Biochemist: This site on Listeria flagellar protein FliJ mixes exposed hydrophobic side chains with basic and amide groups. How can a minibinder cover the former while satisfying the latter?

The target is: MDAFDQLTQNIRHQENRASECQVEIRNLRMKLEQLYMAQDKQRQTQDKFLEFQYRRKRQYQNMYDITGQMRFARSQATRVLDILHSNQALRTEHLLEDALQKIRLEIEKTEQEIVRNQALIGDCDQLINQLYQQRTQVLTK

The starting binder is: MSDEEKKKREQKMEAFLLFFEIFELEEKIQAKLDRYLDNEDDPGASLDKLEEYIELSEELEEKVDKLIEIVEEIL

This is the structural model for those sequences.
Amino acid sequence: MDAFDQLTQNIRHQENRASECQVEIRNLRMKLEQLYMAQDKQRQTQDKFLEFQYRRKRQYQNMYDITGQMRFARSQATRVLDILHSNQALRTEHLLEDALQKIRLEIEKTEQEIVRNQALIGDCDQLINQLYQQRTQVLTK
Amino acid sequence: MSDEEKKKREQKMEAFLLFFEIFELEEKIQAKLDRYLDNEDDPGASLDKLEEYIELSEELEEKVDKLIEIVEEIL
């Protein structure tokens, strides 16, 4: 294989690498959009859970305060208030925050992969220009 | 039985029935939270269980508010 054909083959190799990186960037951007949607849904659900936990605590405290002579109502209010302050409630809050953090980490990873692929395309483009110049020099000699 | 005595009897019965409904909803809510905690290895599937929790909590909030109104009127 002569020098011209070898340089042409190397140019095509770099063009294919850049094209593969472009396809990967498109896929990563689609994934990133899905991750932002998942992050928003996770935040909304977490906020709603915390809001209802707060509202329930207030409701049952109010019921406890007004039912001084109604033992059954007061007993039920106390039971629910104990549940709302339990390890179950605390564990749920931690799992929701852990899920949100996992989504944030995957977003960061996906963003870094986009940047890496963009840099690879830049490197491919520079090498392609150098290879074209070298190939032209082969023709003039 | 006077109209006033009949009204109070009906309000006490309504409060009693609401306590049973509230108790049943609290048990359902606890079951949904327990199932969410049991599936901690798959958090994506778990959001649907918390949406069920939220729906039940909206229903519960309405019933507890109604109970509080009845109790305040009896007192």

Structural biologist: The structures and binding effects here, however plausible, are computed rather than measured. Each binder mutant is compared with the reference, the best design so far.

Biochemist: Binder L47 touches target K41 and T45, and E72 touches target I66. Is L47H+E72D likely to harm binding?

Structural biologist: Yes, it is predicted to be very harmful. No reliable bound arrangement emerges, so contacts cannot explain the loss, and neither mutation can be blamed alone.

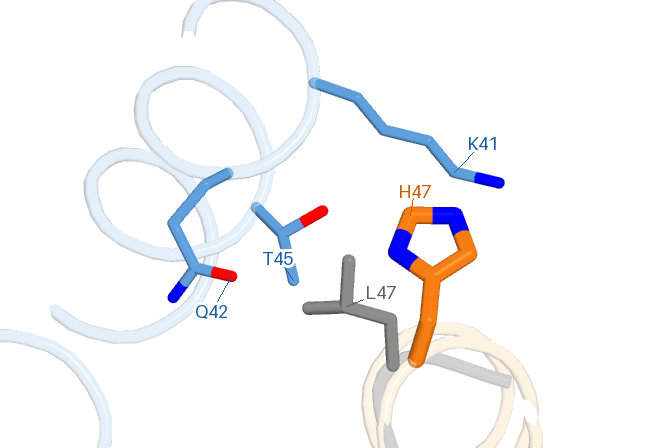
L47H is overlaid on the earlier pose near target K41, Q42 and T45, with the old side chain gray, the new orange and target residues blue. The close-ups each come from a single predicted structure, whose polar contacts are dashed; only those that persist from model to model count as bonds in the text.

Biochemist: I22 grazes target Y60, while V64 rests against target Q59 and Y60. What is your verdict on I22Q+V64L?

Structural biologist: Favourable; predicted binding rises, and this becomes the reference. Q22 lies against target Y60 and hydrogen-bonds to it, while L64 keeps valine's partners. Together they may suit both tyrosine's hydroxyl and its ring.

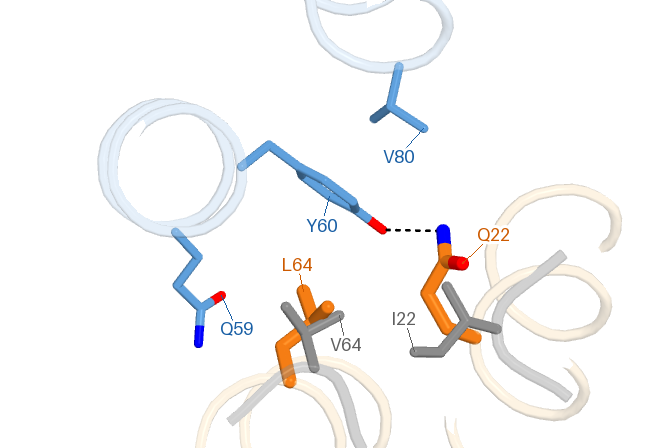
I22Q+V64L is shown with target Q59, Y60 and V80.

Biochemist: L33 meets target F49 and Q88, S57 target F52, and I68 target Q59, N62 and M63. Does binding survive L33S+S57A+I68M intact?

Structural biologist: No, predicted binding weakens sharply, with no convincing placement of the binder. Losing leucine's hydrophobic bulk is one possible cause.

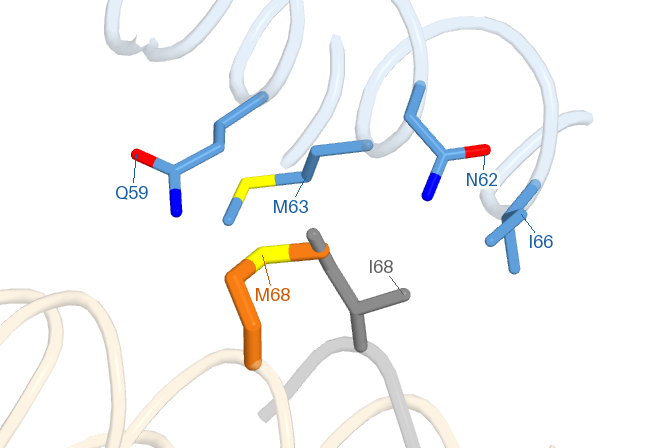
I68M is shown with target Q59, N62, M63 and I66.

Biochemist: L37, on the first helix, touches target Q88 and R91. Is L37N harmful or helpful?

Structural biologist: Helpful, by prediction, and it is kept. N37 hydrogen-bonds to the target's Q88 and T92 backbone and T92 side chain, and contacts its R91 and L95. The amide probably satisfies polar groups that leucine cannot.

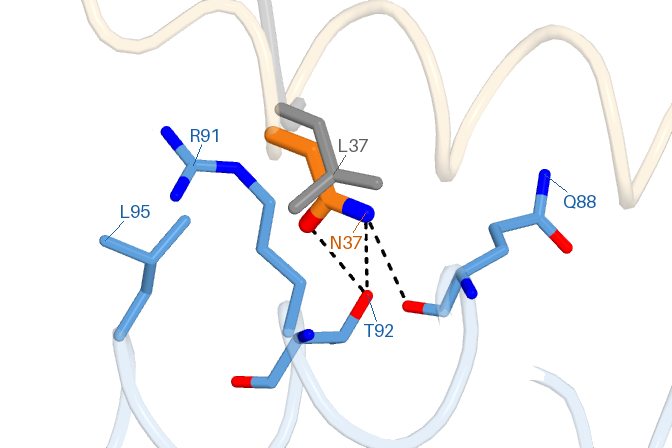
L37N is shown with target Q88, R91, T92 and L95.

Biochemist: Loop residue E40 has no steady partner, and I54 touches target K48. Is E40Q+I54L likely to hurt?

Structural biologist: No, it is predicted to be neutral, so the reference stays. Q40 reaches target L95 and L54 adds target F52, but binder F23 leaves target R79, perhaps offsetting those gains.

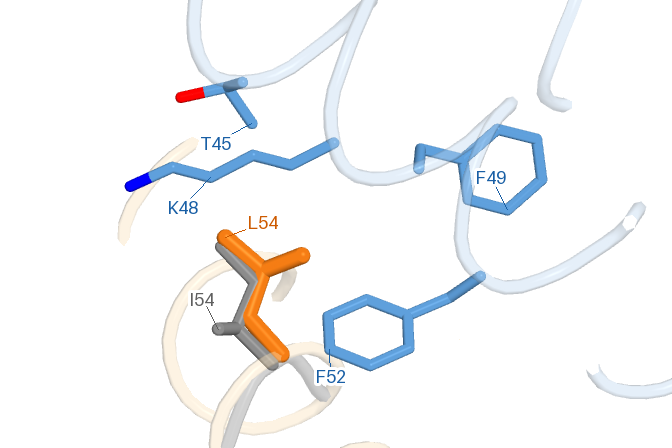
I54L is shown with target T45, K48, F49 and F52.

Biochemist: I68, on the second helix, lies against target Q59, N62 and M63. How would you judge I68N?

Structural biologist: Unfavourable; modelled binding goes down. N68 only brushes those residues and target I66, apparently giving up packing without a hydrogen bond in return.

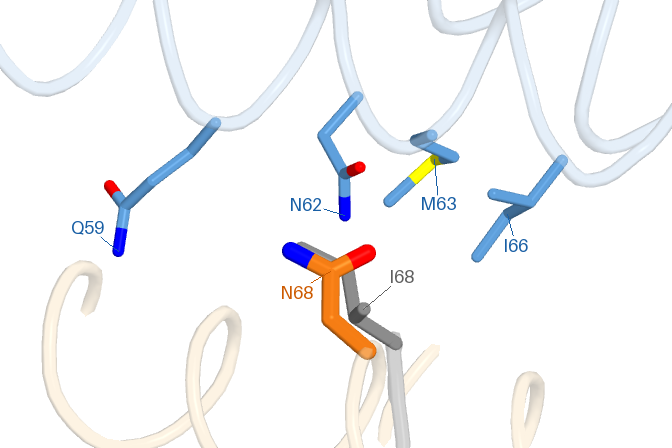
I68N is shown with target Q59, N62, M63 and I66.

Biochemist: D65 hydrogen-bonds to target Q59. Does binding withstand D65I?

Structural biologist: No, it is predicted to weaken greatly. The binder shifts, I65 meets target F52, and binder Y53 and E61 lose hydrogen bonds to target F49 and Q59, respectively. Aspartate's polar contact may hold the helices in register.

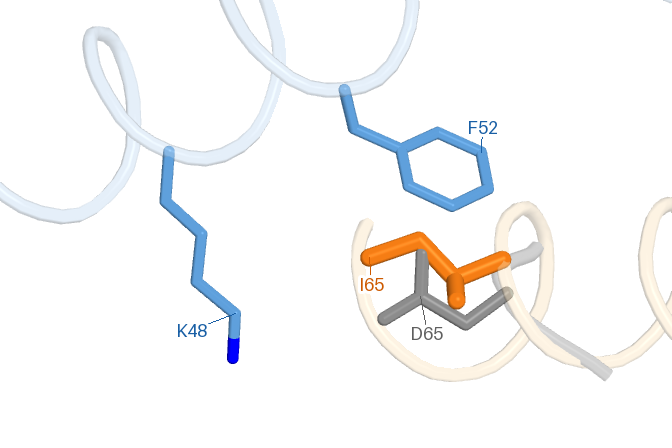
D65I is shown near target K48 and F52, with the old binder overlaid on the new pose.

Biochemist: L50 touches target T45 and L96, and E72 target I66. E61 forms a salt bridge with target R55 and a backbone hydrogen bond with target Q59. Does L50I+E61D+E72R help or harm the complex?

Structural biologist: It helps in the prediction and becomes the reference. D61 keeps both bonds, adds another to target Q59 and touches target F52. R72 gains a hydrogen bond to target N62, while I50 retains only target T45. The shorter acid may fit better, though the credit cannot be divided.

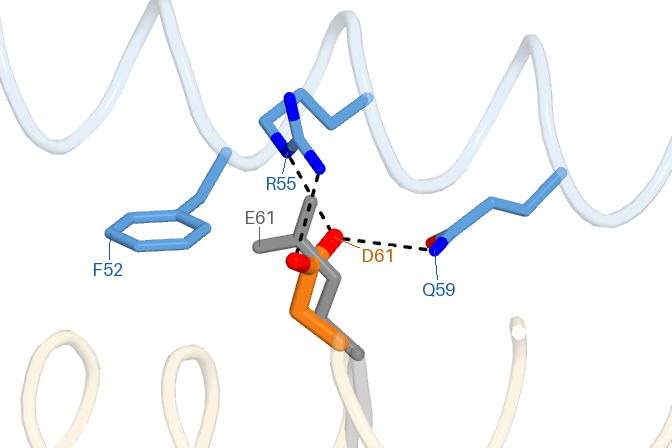
E61D is shown with target F52, R55 and Q59.

Biochemist: I50 contacts target T45, while L64, L67 and I68 together cover target Q59, Y60, N62 and M63. Is I50L+L64K+L67Q+I68V likely to be harmful?

Structural biologist: Yes, the predicted loss is large. L50 regains target L96, but K64 loses target Y60, Q67 scarcely reaches target M63, and V68 moves to target I66. Polar or smaller side chains probably leave this hydrophobic patch poorly covered.

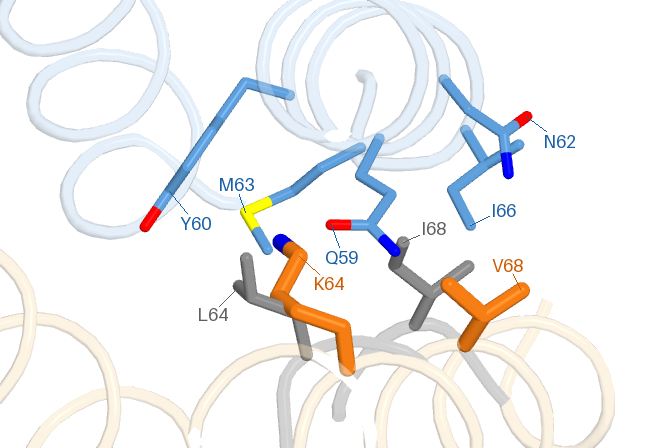
L64K+I68V is shown with target Q59, Y60, N62, M63 and I66.

Biochemist: L33 sits against target F49 and Q88, and Y36 against target T92, L95 and L96. What is the verdict on L33Q+Y36W?

Structural biologist: Unfavourable; computed binding falls. Q33 trades leucine's partners for a hydrogen bond to target T92, and W36 loses target L95. The new bond seemingly cannot repay the lost packing.

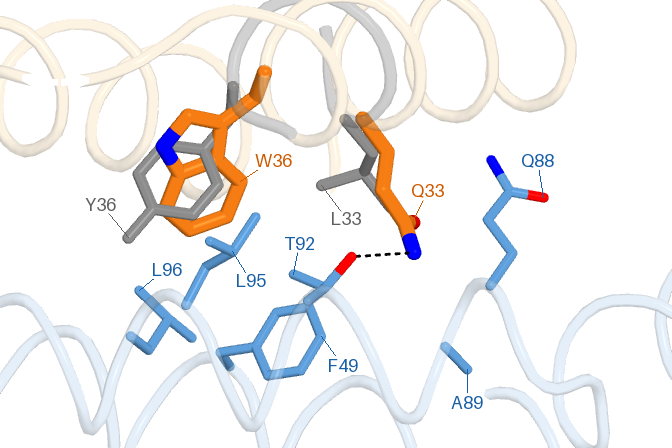
L33Q+Y36W is shown with target F49, Q88, T92, L95 and L96.

Biochemist: F23 skims target Q76, E40 skims target R91, and I68 still meets target Q59, N62 and M63. Does binding survive F23V+E40Q+I68N?

Structural biologist: Yes, predicted binding is about intact, and the reference stands. V23 remains marginal, Q40 touches target L95, and N68 hydrogen-bonds to target Q59 and contacts target I66. These contacts may compensate for losing isoleucine.

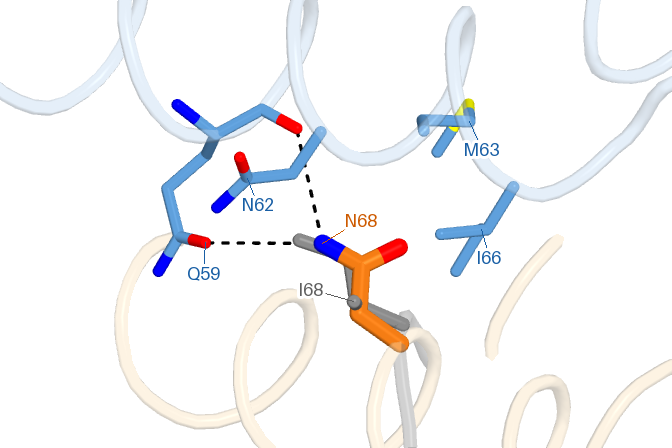
I68N is shown with target Q59, N62, M63 and I66.

Biochemist: F19 covers target F72 and A73, L33 target F49 and Q88, and S57 target F52. Is F19V+L33V+S57N helpful or harmful?

Structural biologist: Very harmful, as modelled. V19 retains only target F72, and V33 touches just target T92. N57 adds a backbone hydrogen bond with target R56, but binder E26 loses its salt bridge to that arginine. The valines may be too small to fill the space.

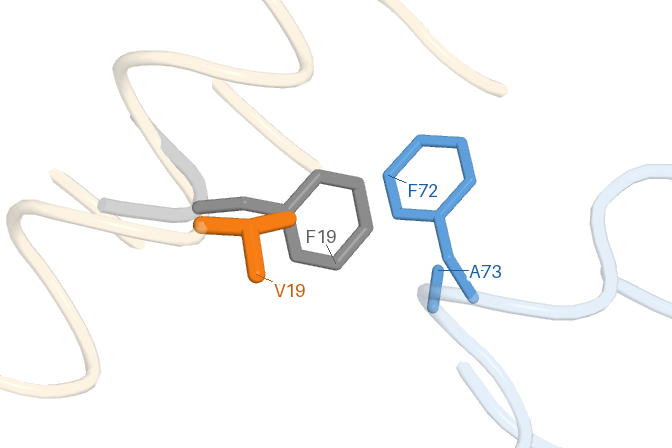
F19V is shown with target F72 and A73.

Biochemist: N37 hydrogen-bonds with target Q88, R91 and T92, and terminal L75 touches target M70. Is N37Q+L75N likely to do damage?

Structural biologist: No, the prediction is neutral, and neither is kept. Q37 preserves bonds to target Q88 and T92, and N75 bonds to the target backbone at I66 and G68. Contacts lost by binder Q30 and L33 may cancel any benefit.

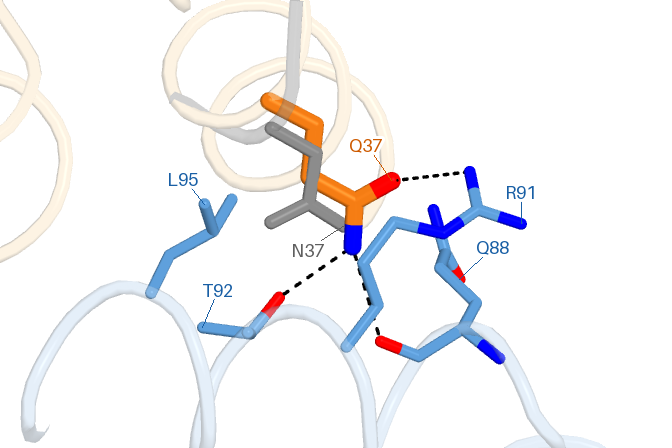
N37Q is shown with target Q88, R91, T92 and L95.

Biochemist: With I68 against target Q59, N62 and M63, how do you judge I68N alone on the present reference?

Structural biologist: Neutral; expected binding is flat, and I68 stays. N68 now hydrogen-bonds to the backbone of target Q59 and touches target M63 and I66. That may explain why a mutation that hurts the earlier reference is tolerated here.

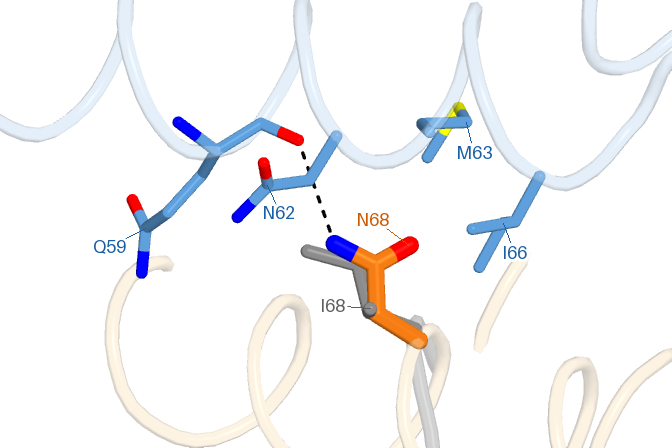
I68N is shown with target Q59, N62, M63 and I66.

Biochemist: L75 leans on target M70. Does binding hold up under L75F?

Structural biologist: Yes, it is predicted to be about unchanged, so L75 remains. F75 touches the same methionine, suggesting the ring offers little extra.

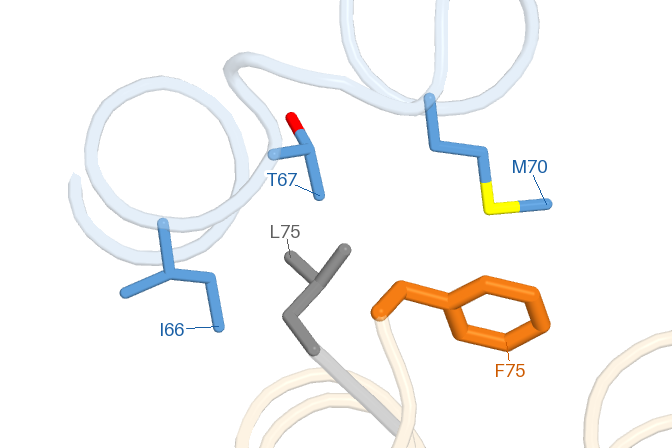
L75F is shown with target I66, T67 and M70.

Biochemist: I29 touches target R56, L67 touches target M63, and A31 has no steady partner. Y53 contacts target F49, F52 and Q53, hydrogen-bonding to the first and last. Does I29L+A31E+Y53H+L67F harm or help?

Structural biologist: It helps predicted binding and becomes the reference. L29 and F67 keep the same partners, E31 has none, and H53 retains only target F49. Binder F19, Q22 and F23 gain contact with target Q76. The first helix may sit better, but the contacts do not clearly explain the gain.

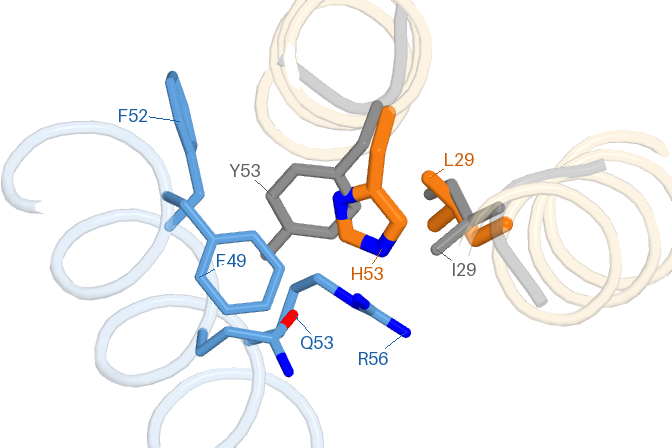
I29L+Y53H is shown with target F49, F52, Q53 and R56.

Biochemist: Which design is best overall?

Structural biologist: That one, carrying I22Q+I29L+A31E+L37N+L50I+Y53H+E61D+V64L+L67F+E72R. It is predicted to bind far better than the start, with a confidently modelled interface.

Its sequence is: MSDEEKKKREQKMEAFLLFFEQFELEEKLQEKLDRYNDNEDDPGASLDKIEEHIELSEELDEKLDKFIEIVREIL

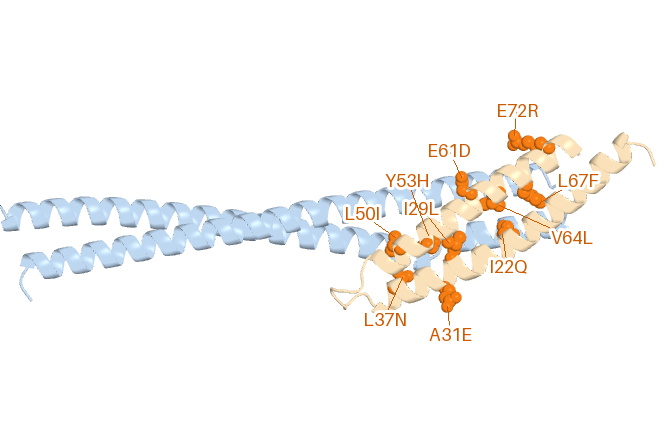
The final complex shows the target in pale blue and the binder in pale orange, with side chains changed from the start as orange spheres.

Biochemist: What does this target want from a binder?

Structural biologist: The predictions favour hydrophobic cover from F19 over target F72 and A73, L33 over target F49, Y36 over target L95 and L96, and L64 and F67 over target Y60 and M63. That evidence comes from combined mutations, so individual roles are inferred.

They also favour well-placed polar groups. Single mutations support an amide at binder position 37, beside target Q88 and T92, and aspartate at 65, beside target Q59. Less directly, they favour Q22 near target Y60, and E26 and D61 opposite target R56 and R55.

Binder positions 23, 40 and 75 appear tolerant, while 68 depends on context. The predictions argue against making 65 hydrophobic, and against combinations that shrink 19 and 33 or put polar side chains at 33, 47, 64 or 67.